# A helical minibinder against a phosphotyrosine protein phosphatase

The target is a phosphotyrosine protein phosphatase from Eubacteriales, a type of enzyme that removes phosphate from tyrosine residues.

Target sequence: MKQYNRILFVAENGTCRAPMAAGILGEYVLKHPVEIGARGMIVLFPEPLNQKAEAVMISNGINLEGYMSAQLTEEDFTEDTLVLVMEHAQLEKILEKYERANPENVYVLTELVGDELEILDPYGGSLQAYGLCYETMRKTIKKLVTLLNEESNEGSGEN

Starting binder, 86 residues: SEFAAAYGALSPEQRVALSALRSEAYDAVKAFLDGGEHAELRAEIDNDDSPFMVDVREKYGKIVGQERLPVFVAEIVKNIRGLIAQ

Here is the predicted structure of the unmutated complex.
Amino acid sequence: MKQYNRILFVAENGTCRAPMAAGILGEYVLKHPVEIGARGMIVLFPEPLNQKAEAVMISNGINLEGYMSAQLTEEDFTEDTLVLVMEHAQLEKILEKYERANPENVYVLTELVGDELEILDPYGGSLQAYGLCYETMRKTIKKLVTLLNEESNEGSGEN
Amino acid sequence: SEFAAAYGALSPEQRVALSALRSEAYDAVKAFLDGGEHAELRAEIDNDDSPFMVDVREKYGKIVGQERLPVFVAEIVKNIRGLIAQ
Repeated sequence: MKQYNRILFVAENGTCRAPMAAGILGEYVLKHPVEIGARGMIVLFPEPLNQKAEAVMISNGINLEGYMSAQLTEEDFTEDTLVLVMEHAQLEKILEKYERANPENVYVLTELVGDELEILDPYGGSLQAYGLCYETMRKTIKKLVTLLNEESNEGSGEN
Repeated sequence: SEFAAAYGALSPEQRVALSALRSEAYDAVKAFLDGGEHAELRAEIDNDDSPFMVDVREKYGKIVGQERLPVFVAEIVKNIRGLIAQ
């Protein structure tokens, strides 16, 4: 995997899965520092973290105070940015809609780390459903960190 | 921004209600976009008397109040136009 300067997590509305993933990754110290962000596929107006998602994150020691959702835009797609979506349908939509979206830089998060299942939207579910979403995300992000810290002797960003 | 100030003035209860309402508006917008109906969605948001805009003002007005309503409506319309332009 080539070296990126930014990782953007993308989910449906940007108030749960994407900021949770960003927050979990943000707890790690990576060999190569990256900017970490979150976006929504459709964001009608900026919103803070979902209340149940916030409760789960705080209970796990992660504070995302000040987070507000942001719309995914064409400008988000650069060669230095890794875009990680939660569902295959989101990947397909991004590649159809955004001219700058390079298929080599956009992945389903779980698929990138060798897992088969998507991270499903816990919206409308219990606090326990949000907790399960967090635990699945935590395990997936741990694998992502391992992948990000593995360097090839080739293909590292030199500029 | 004017929106950030308006949002910040809301109570926790108003914010919860607003988040639940956003899901309905989200579904309507997604249906237009998935159907490739960009012109139809534009016509809805450009007409203050369209079923879409009447519904938005009625539901959001109950939550944020008439004083703040224009700021929320402007933000929603702005963001929908951004989605159509792509």

The site consists mostly of loops. The target's stretch from Met41 to Pro48 offers nonpolar Ile42, Leu44, Phe45 and Pro46, followed by acidic Glu47. Nearby lie its Glu12, Asn13, Met68 and Tyr123, along with the helical residues Lys93 and Lys97.

All structures and effects described here are computed predictions, unverified by measurement.

## 1. Ala4Leu

With Ala4Leu, in the binder's first helix, the predicted interface is likely better than that of the starting design. Alanine has no steady partner, whereas leucine reaches the target's Met68, probably burying more nonpolar surface. The mutation is carried forward.

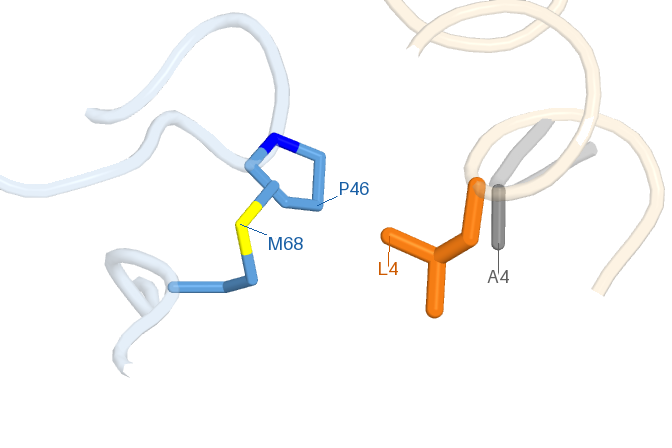
Ala4Leu beside the target's Pro46 and Met68, with the old side chain gray, the new one orange and target residues blue. Each close-up shows one of several predicted models, with close polar atoms joined by dashes; the text counts only contacts that most of the models share.

## 2. Phe3Arg

The model estimates that Phe3Arg, also in helix 1, greatly diminishes binding. Phenylalanine rests against the target's Phe45 and Pro46; with arginine, the binder cannot be placed reliably. A flexible, charged side chain presumably suits this nonpolar patch poorly. Phe3 stays.

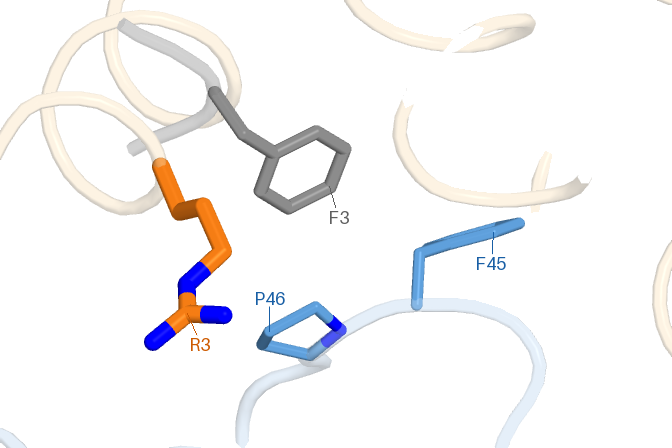
Phe3Arg laid onto the earlier design's pose, with the target's Phe45 and Pro46.

## 3. Ile80Leu

The binder with Ile80Leu, in helix 5, is predicted to underperform the running best. Both isomers touch the target's Leu44, so the contacts do not explain the loss, although the position of the side-chain branch may affect the fit. Ile80 is retained.

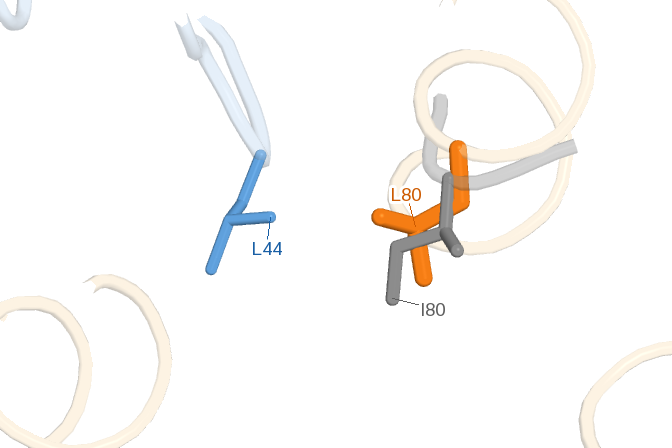
Ile80Leu beside the target's Leu44.

## 4. Asn79Tyr

The expected effect of Asn79Tyr on affinity is strongly detrimental. From helix 5, asparagine lies against the target's Leu44 and hydrogen-bonds to its backbone. The variant yields no dependable binding arrangement, perhaps because a bulky ring cannot reproduce the small amide's bond in the same space. Asn79 stays.

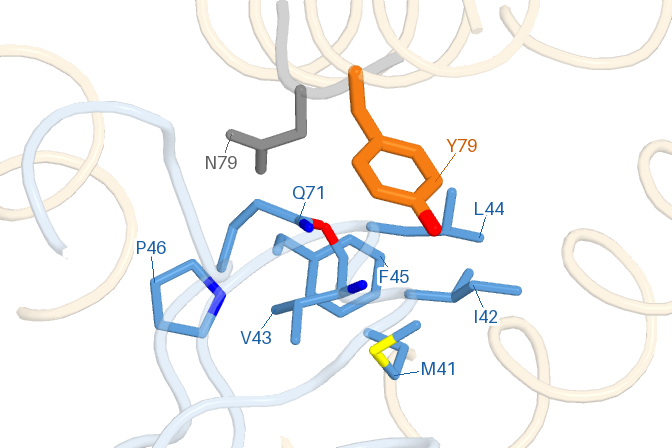
Asn79Tyr with the target's Met41 through Pro46 and Gln71.

## 5. Asp34Glu and Ile76Leu

With Asp34Glu in helix 2 and Ile76Leu in helix 5, the modelled interface is likely worse than that of the running best. Aspartate forms a salt bridge with the target's Lys93, which glutamate only grazes despite having the same charge.

Leu76 keeps the contact with the target's Phe45 and adds Leu44, but the binder's Ile80 loses Leu44, its Leu33 loses Ile42, and its Leu83 loses a backbone hydrogen bond to Lys97. Neither mutation can be blamed alone, and both are dropped.

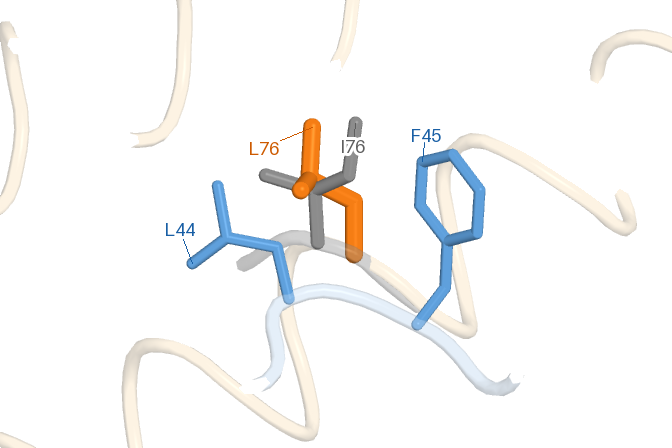
Ile76Leu with the target's Leu44 and Phe45.

## 6. Phe3Val

By the model's estimate, Phe3Val sharply weakens binding. Valine still touches the target's Pro46 but falls short of Phe45. New contacts from helix 5 to the target's Leu44 and Lys97 do not compensate, which suggests that the meeting of the two aromatic rings matters. Phe3 is kept.

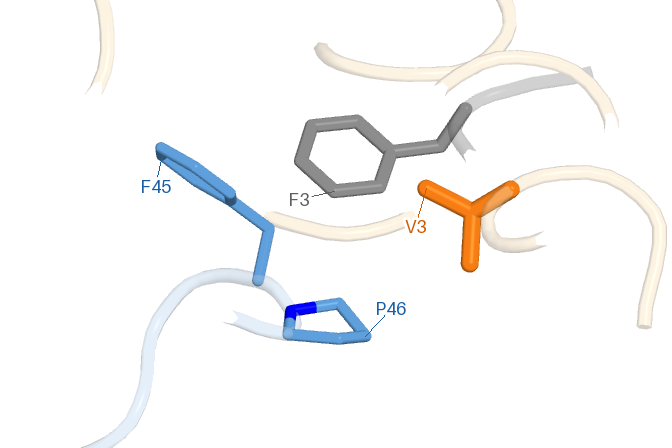
Phe3Val beside the target's Phe45 and Pro46.

## 7. Tyr60His and Glu75Asp

The binder with Tyr60His in helix 4 and Glu75Asp in helix 5 is predicted to fall far below the running best. Both original residues contact the target's Phe45, and the glutamate also meets Pro46. Smaller side chains may leave that patch poorly covered, but the variant's placement is uncertain and the two effects cannot be separated. Neither mutation is adopted.

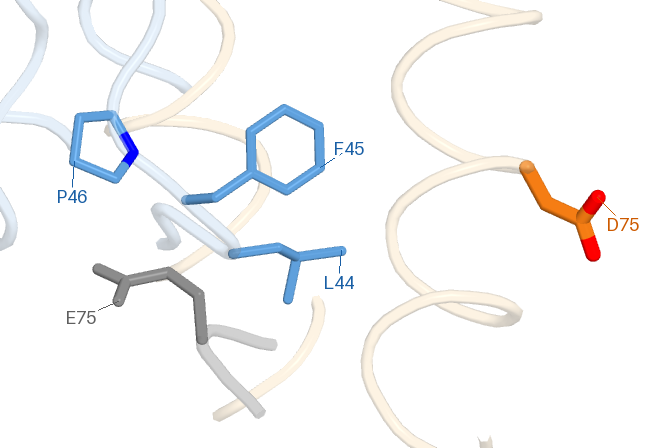
Glu75Asp laid onto the earlier design's pose, with the target's Leu44, Phe45 and Pro46.

## 8. Asp27Ala and Ala28Val

Together, Asp27Ala and Ala28Val have a beneficial effect on computed affinity. Neither of these helix 2 positions steadily touches the target, before or after, so contacts offer no explanation. Alanine favors a helix more than aspartate does, making an indirect effect plausible, but the gain belongs to the pair. Both join Leu4 in the running best.

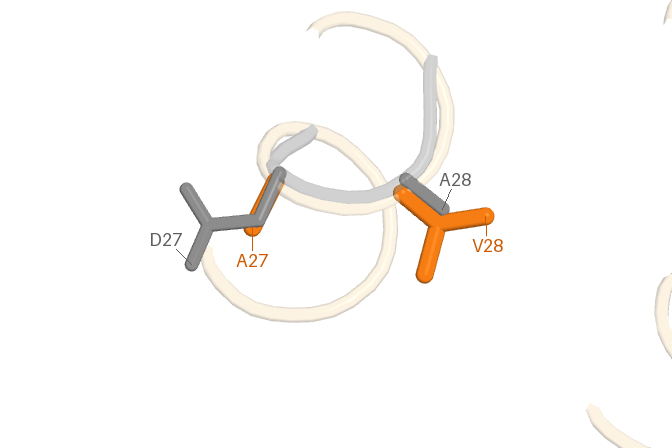
Asp27Ala and Ala28Val, with no target residue close enough to be drawn.

## 9. Ala25Thr

Ala25Thr, in helix 2, gives a predicted interface that likely improves on the running best. Alanine only brushes the target's Leu44, while the larger threonine settles against it, probably filling spare room. Elsewhere, the binder's Ser23 loses a hydrogen bond to the target's Tyr123, and the binder's Lys30 no longer sits near the like charge of Lys93. Thr25 is carried forward.

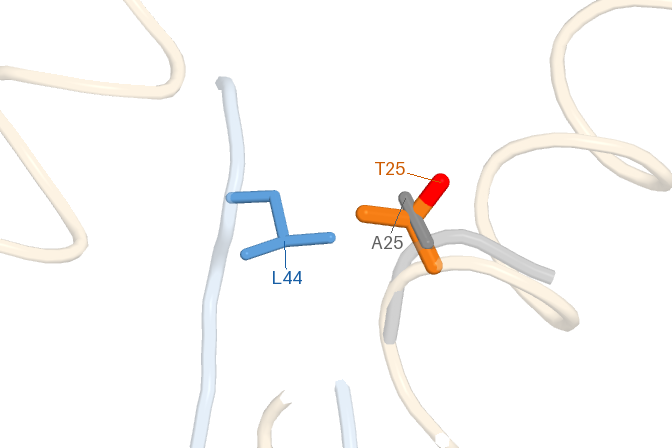
Ala25Thr beside the target's Leu44.

## 10. Phe3Leu and Lys30Tyr

The model estimates that Phe3Leu with Lys30Tyr greatly reduces binding. In the running best, Phe3 covers the target's Phe45 and Pro46, and Lys30, in helix 2, leans on its Ile42. No trustworthy complex emerges for the variant. Loss of the ring at position 3 would fit steps 2 and 6, though Tyr30 may also contribute. Both mutations are discarded.

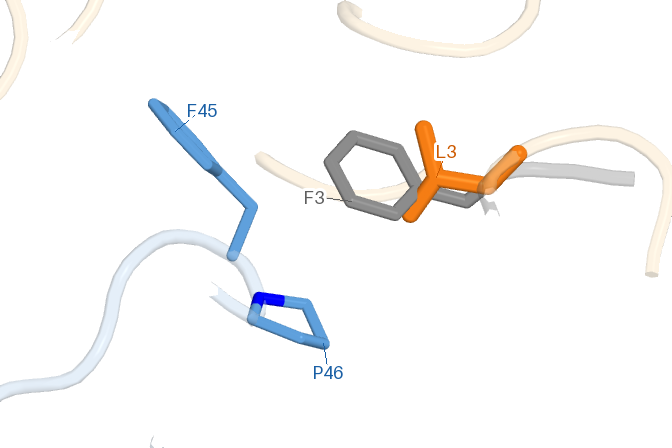
Phe3Leu laid onto the earlier design's pose, with the target's Phe45 and Pro46.

## 11. Asp34Thr

The binder with Asp34Thr is expected to bind less well than the running best. Neutral threonine scarcely reaches the target's Lys93 and cannot form aspartate's salt bridge. That loss appears to matter even though other contacts shift, including a new salt bridge from the binder's Lys30 to the target's Glu12. Asp34 stays.

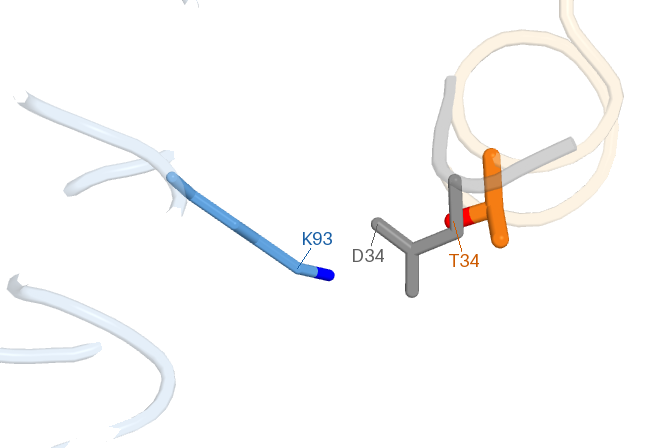
Asp34Thr with the target's Lys93.

## 12. Arg22Glu

The predicted effect of Arg22Glu on affinity is detrimental. From helix 2, arginine lies along the target's Asn13, Leu44 and Phe45 and forms a salt bridge with Glu47. Glutamate keeps only the Phe45 and Glu47 contacts and brings two negative charges together, probably turning attraction into repulsion. Arg22 is retained.

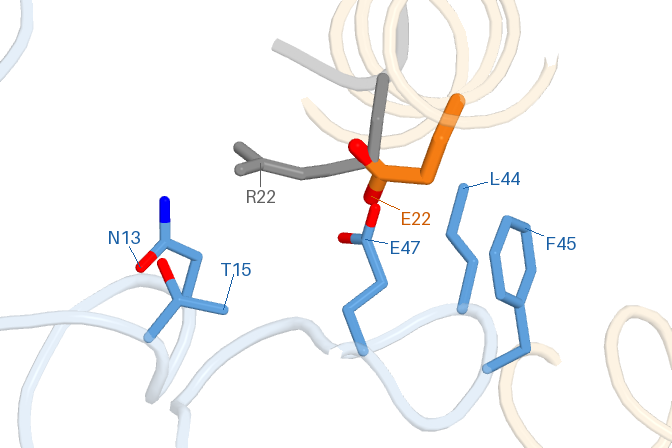
Arg22Glu among the target's Asn13, Thr15, Leu44, Phe45 and Glu47.

## 13. Tyr7Ile

With Tyr7Ile, in helix 1, the computed interface is likely about equal to that of the running best. Tyrosine touches the target's Pro48, whereas isoleucine meets Phe45 and Glu47. Contacts elsewhere are both gained and lost, and the exchanges seem to cancel. The running best keeps Tyr7.

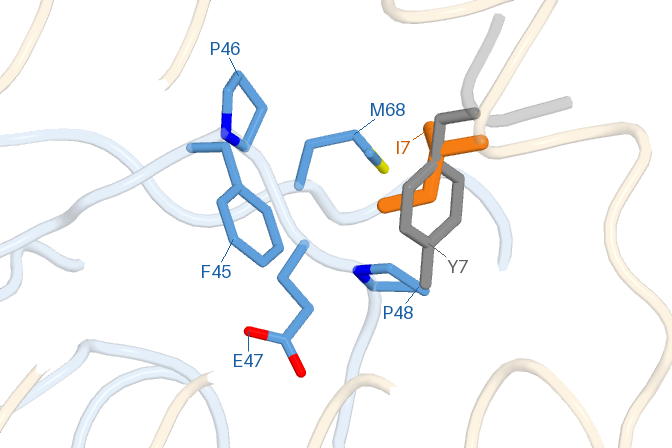
Tyr7Ile with the target's Phe45 through Pro48 and Met68.

## 14. Pro12Ala

The model estimates that Pro12Ala, in helix 2, leaves binding essentially unchanged. Proline makes only glancing contact with the target's Gln51, and alanine has no steady partner, so little seems to be at stake here. Pro12 remains.

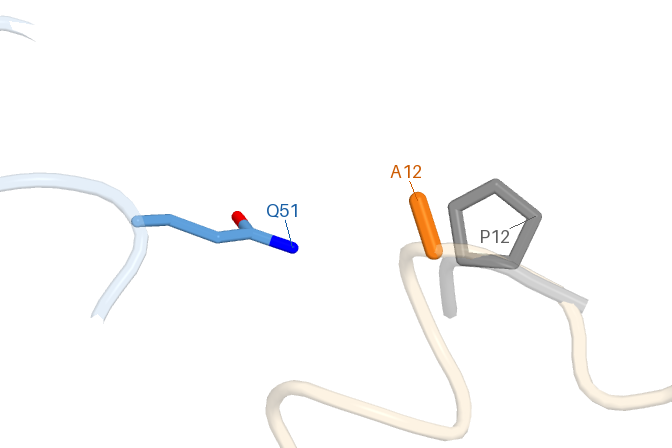
Pro12Ala with the target's Gln51.

## 15. Leu18Tyr

The binder with Leu18Tyr, in helix 2, is predicted to trail the running best by a wide margin. Tyrosine preserves leucine's contact with the target's Phe45 and adds a hydrogen bond to Glu47, with further contacts appearing elsewhere. However, the binder's Arg22 loses the target's Asn13 and Leu44, and the binder's Tyr26 also loses Asn13. The larger ring may disturb the seating of the helix, at a cost the new contacts cannot repay. Leu18 stays.

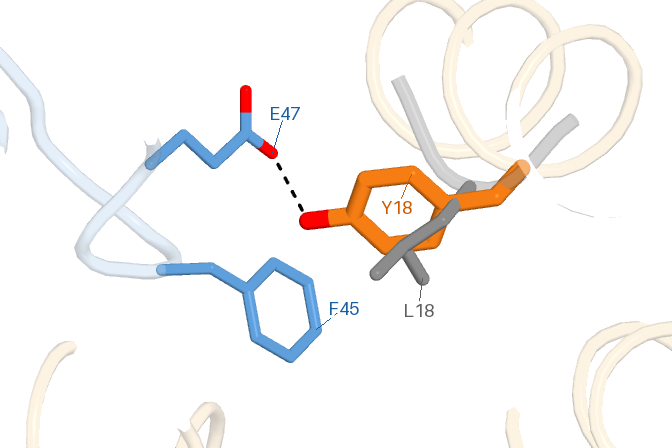
Leu18Tyr beside the target's Phe45 and Glu47.

## 16. Asp34Leu

Asp34Leu has a detrimental effect on modelled affinity. Leucine lies against the target's Lys93 but cannot pair with its charge. As in step 11, the binder's Lys30 gains a salt bridge to the target's Glu12 without rescuing the design. The two results suggest that charge pairing is the useful part of the Lys93 contact. Asp34 is kept.

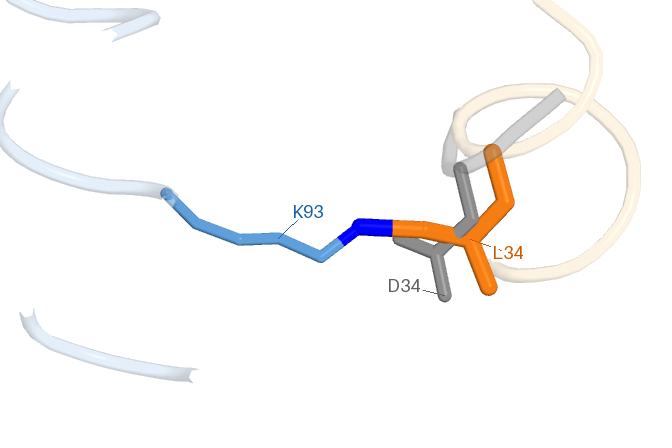
Asp34Leu with the target's Lys93.

## 17. Tyr60Ile

With Tyr60Ile, the predicted interface is likely poorer than that of the running best. Tyrosine extends from helix 4 to the target's Phe45, while the shorter isoleucine makes no lasting target contact. Lost reach is a plausible cause, and it may also have contributed with histidine in step 7. Tyr60 remains.

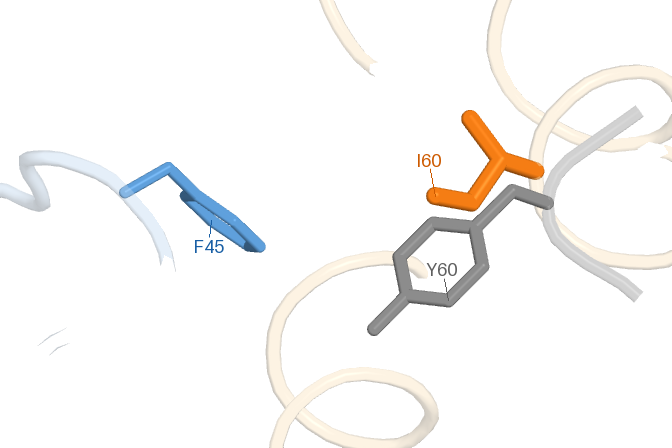
Tyr60Ile with the target's Phe45.

## 18. Phe3Tyr

By the model's estimate, Phe3Tyr makes no appreciable difference to binding. Tyrosine keeps an aromatic ring against the target's Phe45 and Pro46, which probably explains why it is tolerated. It adds a hydrogen bond to the Pro46 backbone, and the binder's Arg22 gains one to the target's Asn13, with no evident net benefit. Phe3 stays.

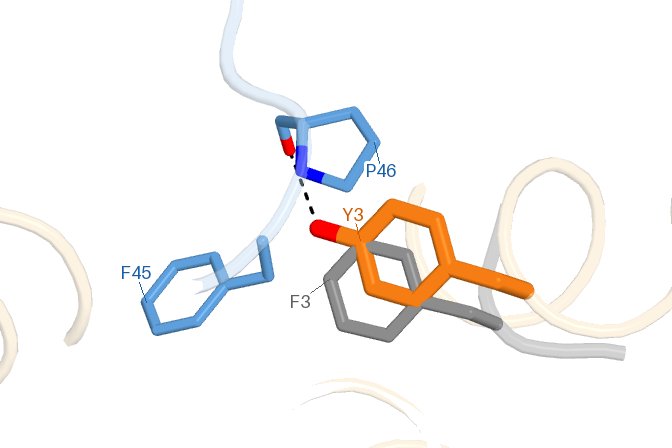
Phe3Tyr beside the target's Phe45 and Pro46.

## The resulting design

The best design overall is that of step 9, carrying Ala4Leu, Ala25Thr, Asp27Ala and Ala28Val.

Final sequence: SEFLAAYGALSPEQRVALSALRSETYAVVKAFLDGGEHAELRAEIDNDDSPFMVDVREKYGKIVGQERLPVFVAEIVKNIRGLIAQ

It is predicted to bind far better than the start, and its interface is modelled with confidence. In this complex, the binder's Leu4 rests on the target's Pro46 instead of Met68, so its exact partner is uncertain.

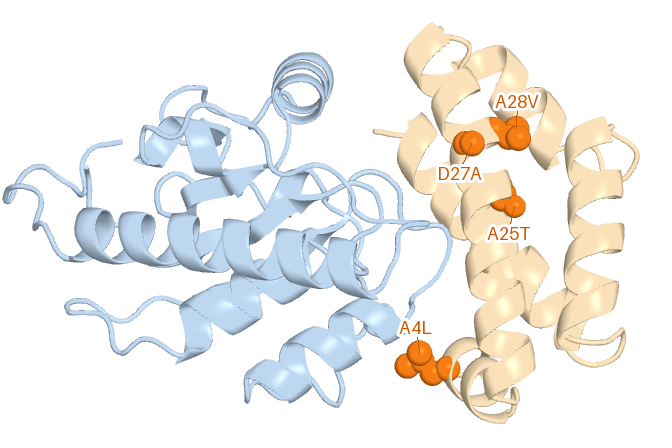
The final complex, with the target pale blue, the binder pale orange and side chains that differ from the start as orange spheres.

## What this target wants from a binder

The predictions favor close packing around the target's Leu44, Phe45 and Pro46. The binder's Phe3, Leu18, Arg22, Tyr60, Glu75 and Ile76 gather around Phe45. Among the residues tried, position 3 does best with an aromatic ring, 18 with leucine and 60 with tyrosine. At the target's Leu44, the favored partners are threonine at 25, isoleucine at 80 and asparagine at 79, whose amide bonds to the backbone. Leucine at 4 extends the nonpolar contact.

Around this center, the model favors complementary charges: binder Arg22 for the target's Glu47, and binder Asp34 for its Lys93. The binder's Tyr26 hydrogen-bonds to the target's Glu12, though no step tests it. Away from direct contact, the binder's Ala27 and Val28 help as a pair, while at the edge, positions 7 and 12 tolerate the substitutions tried.

The predictions argue against removing the ring at 3, placing bulky tyrosine at 18 or 79, shortening the side chain at 60, reversing the charge at 22 and neutralizing it at 34. An added hydrogen bond does not by itself improve predicted binding.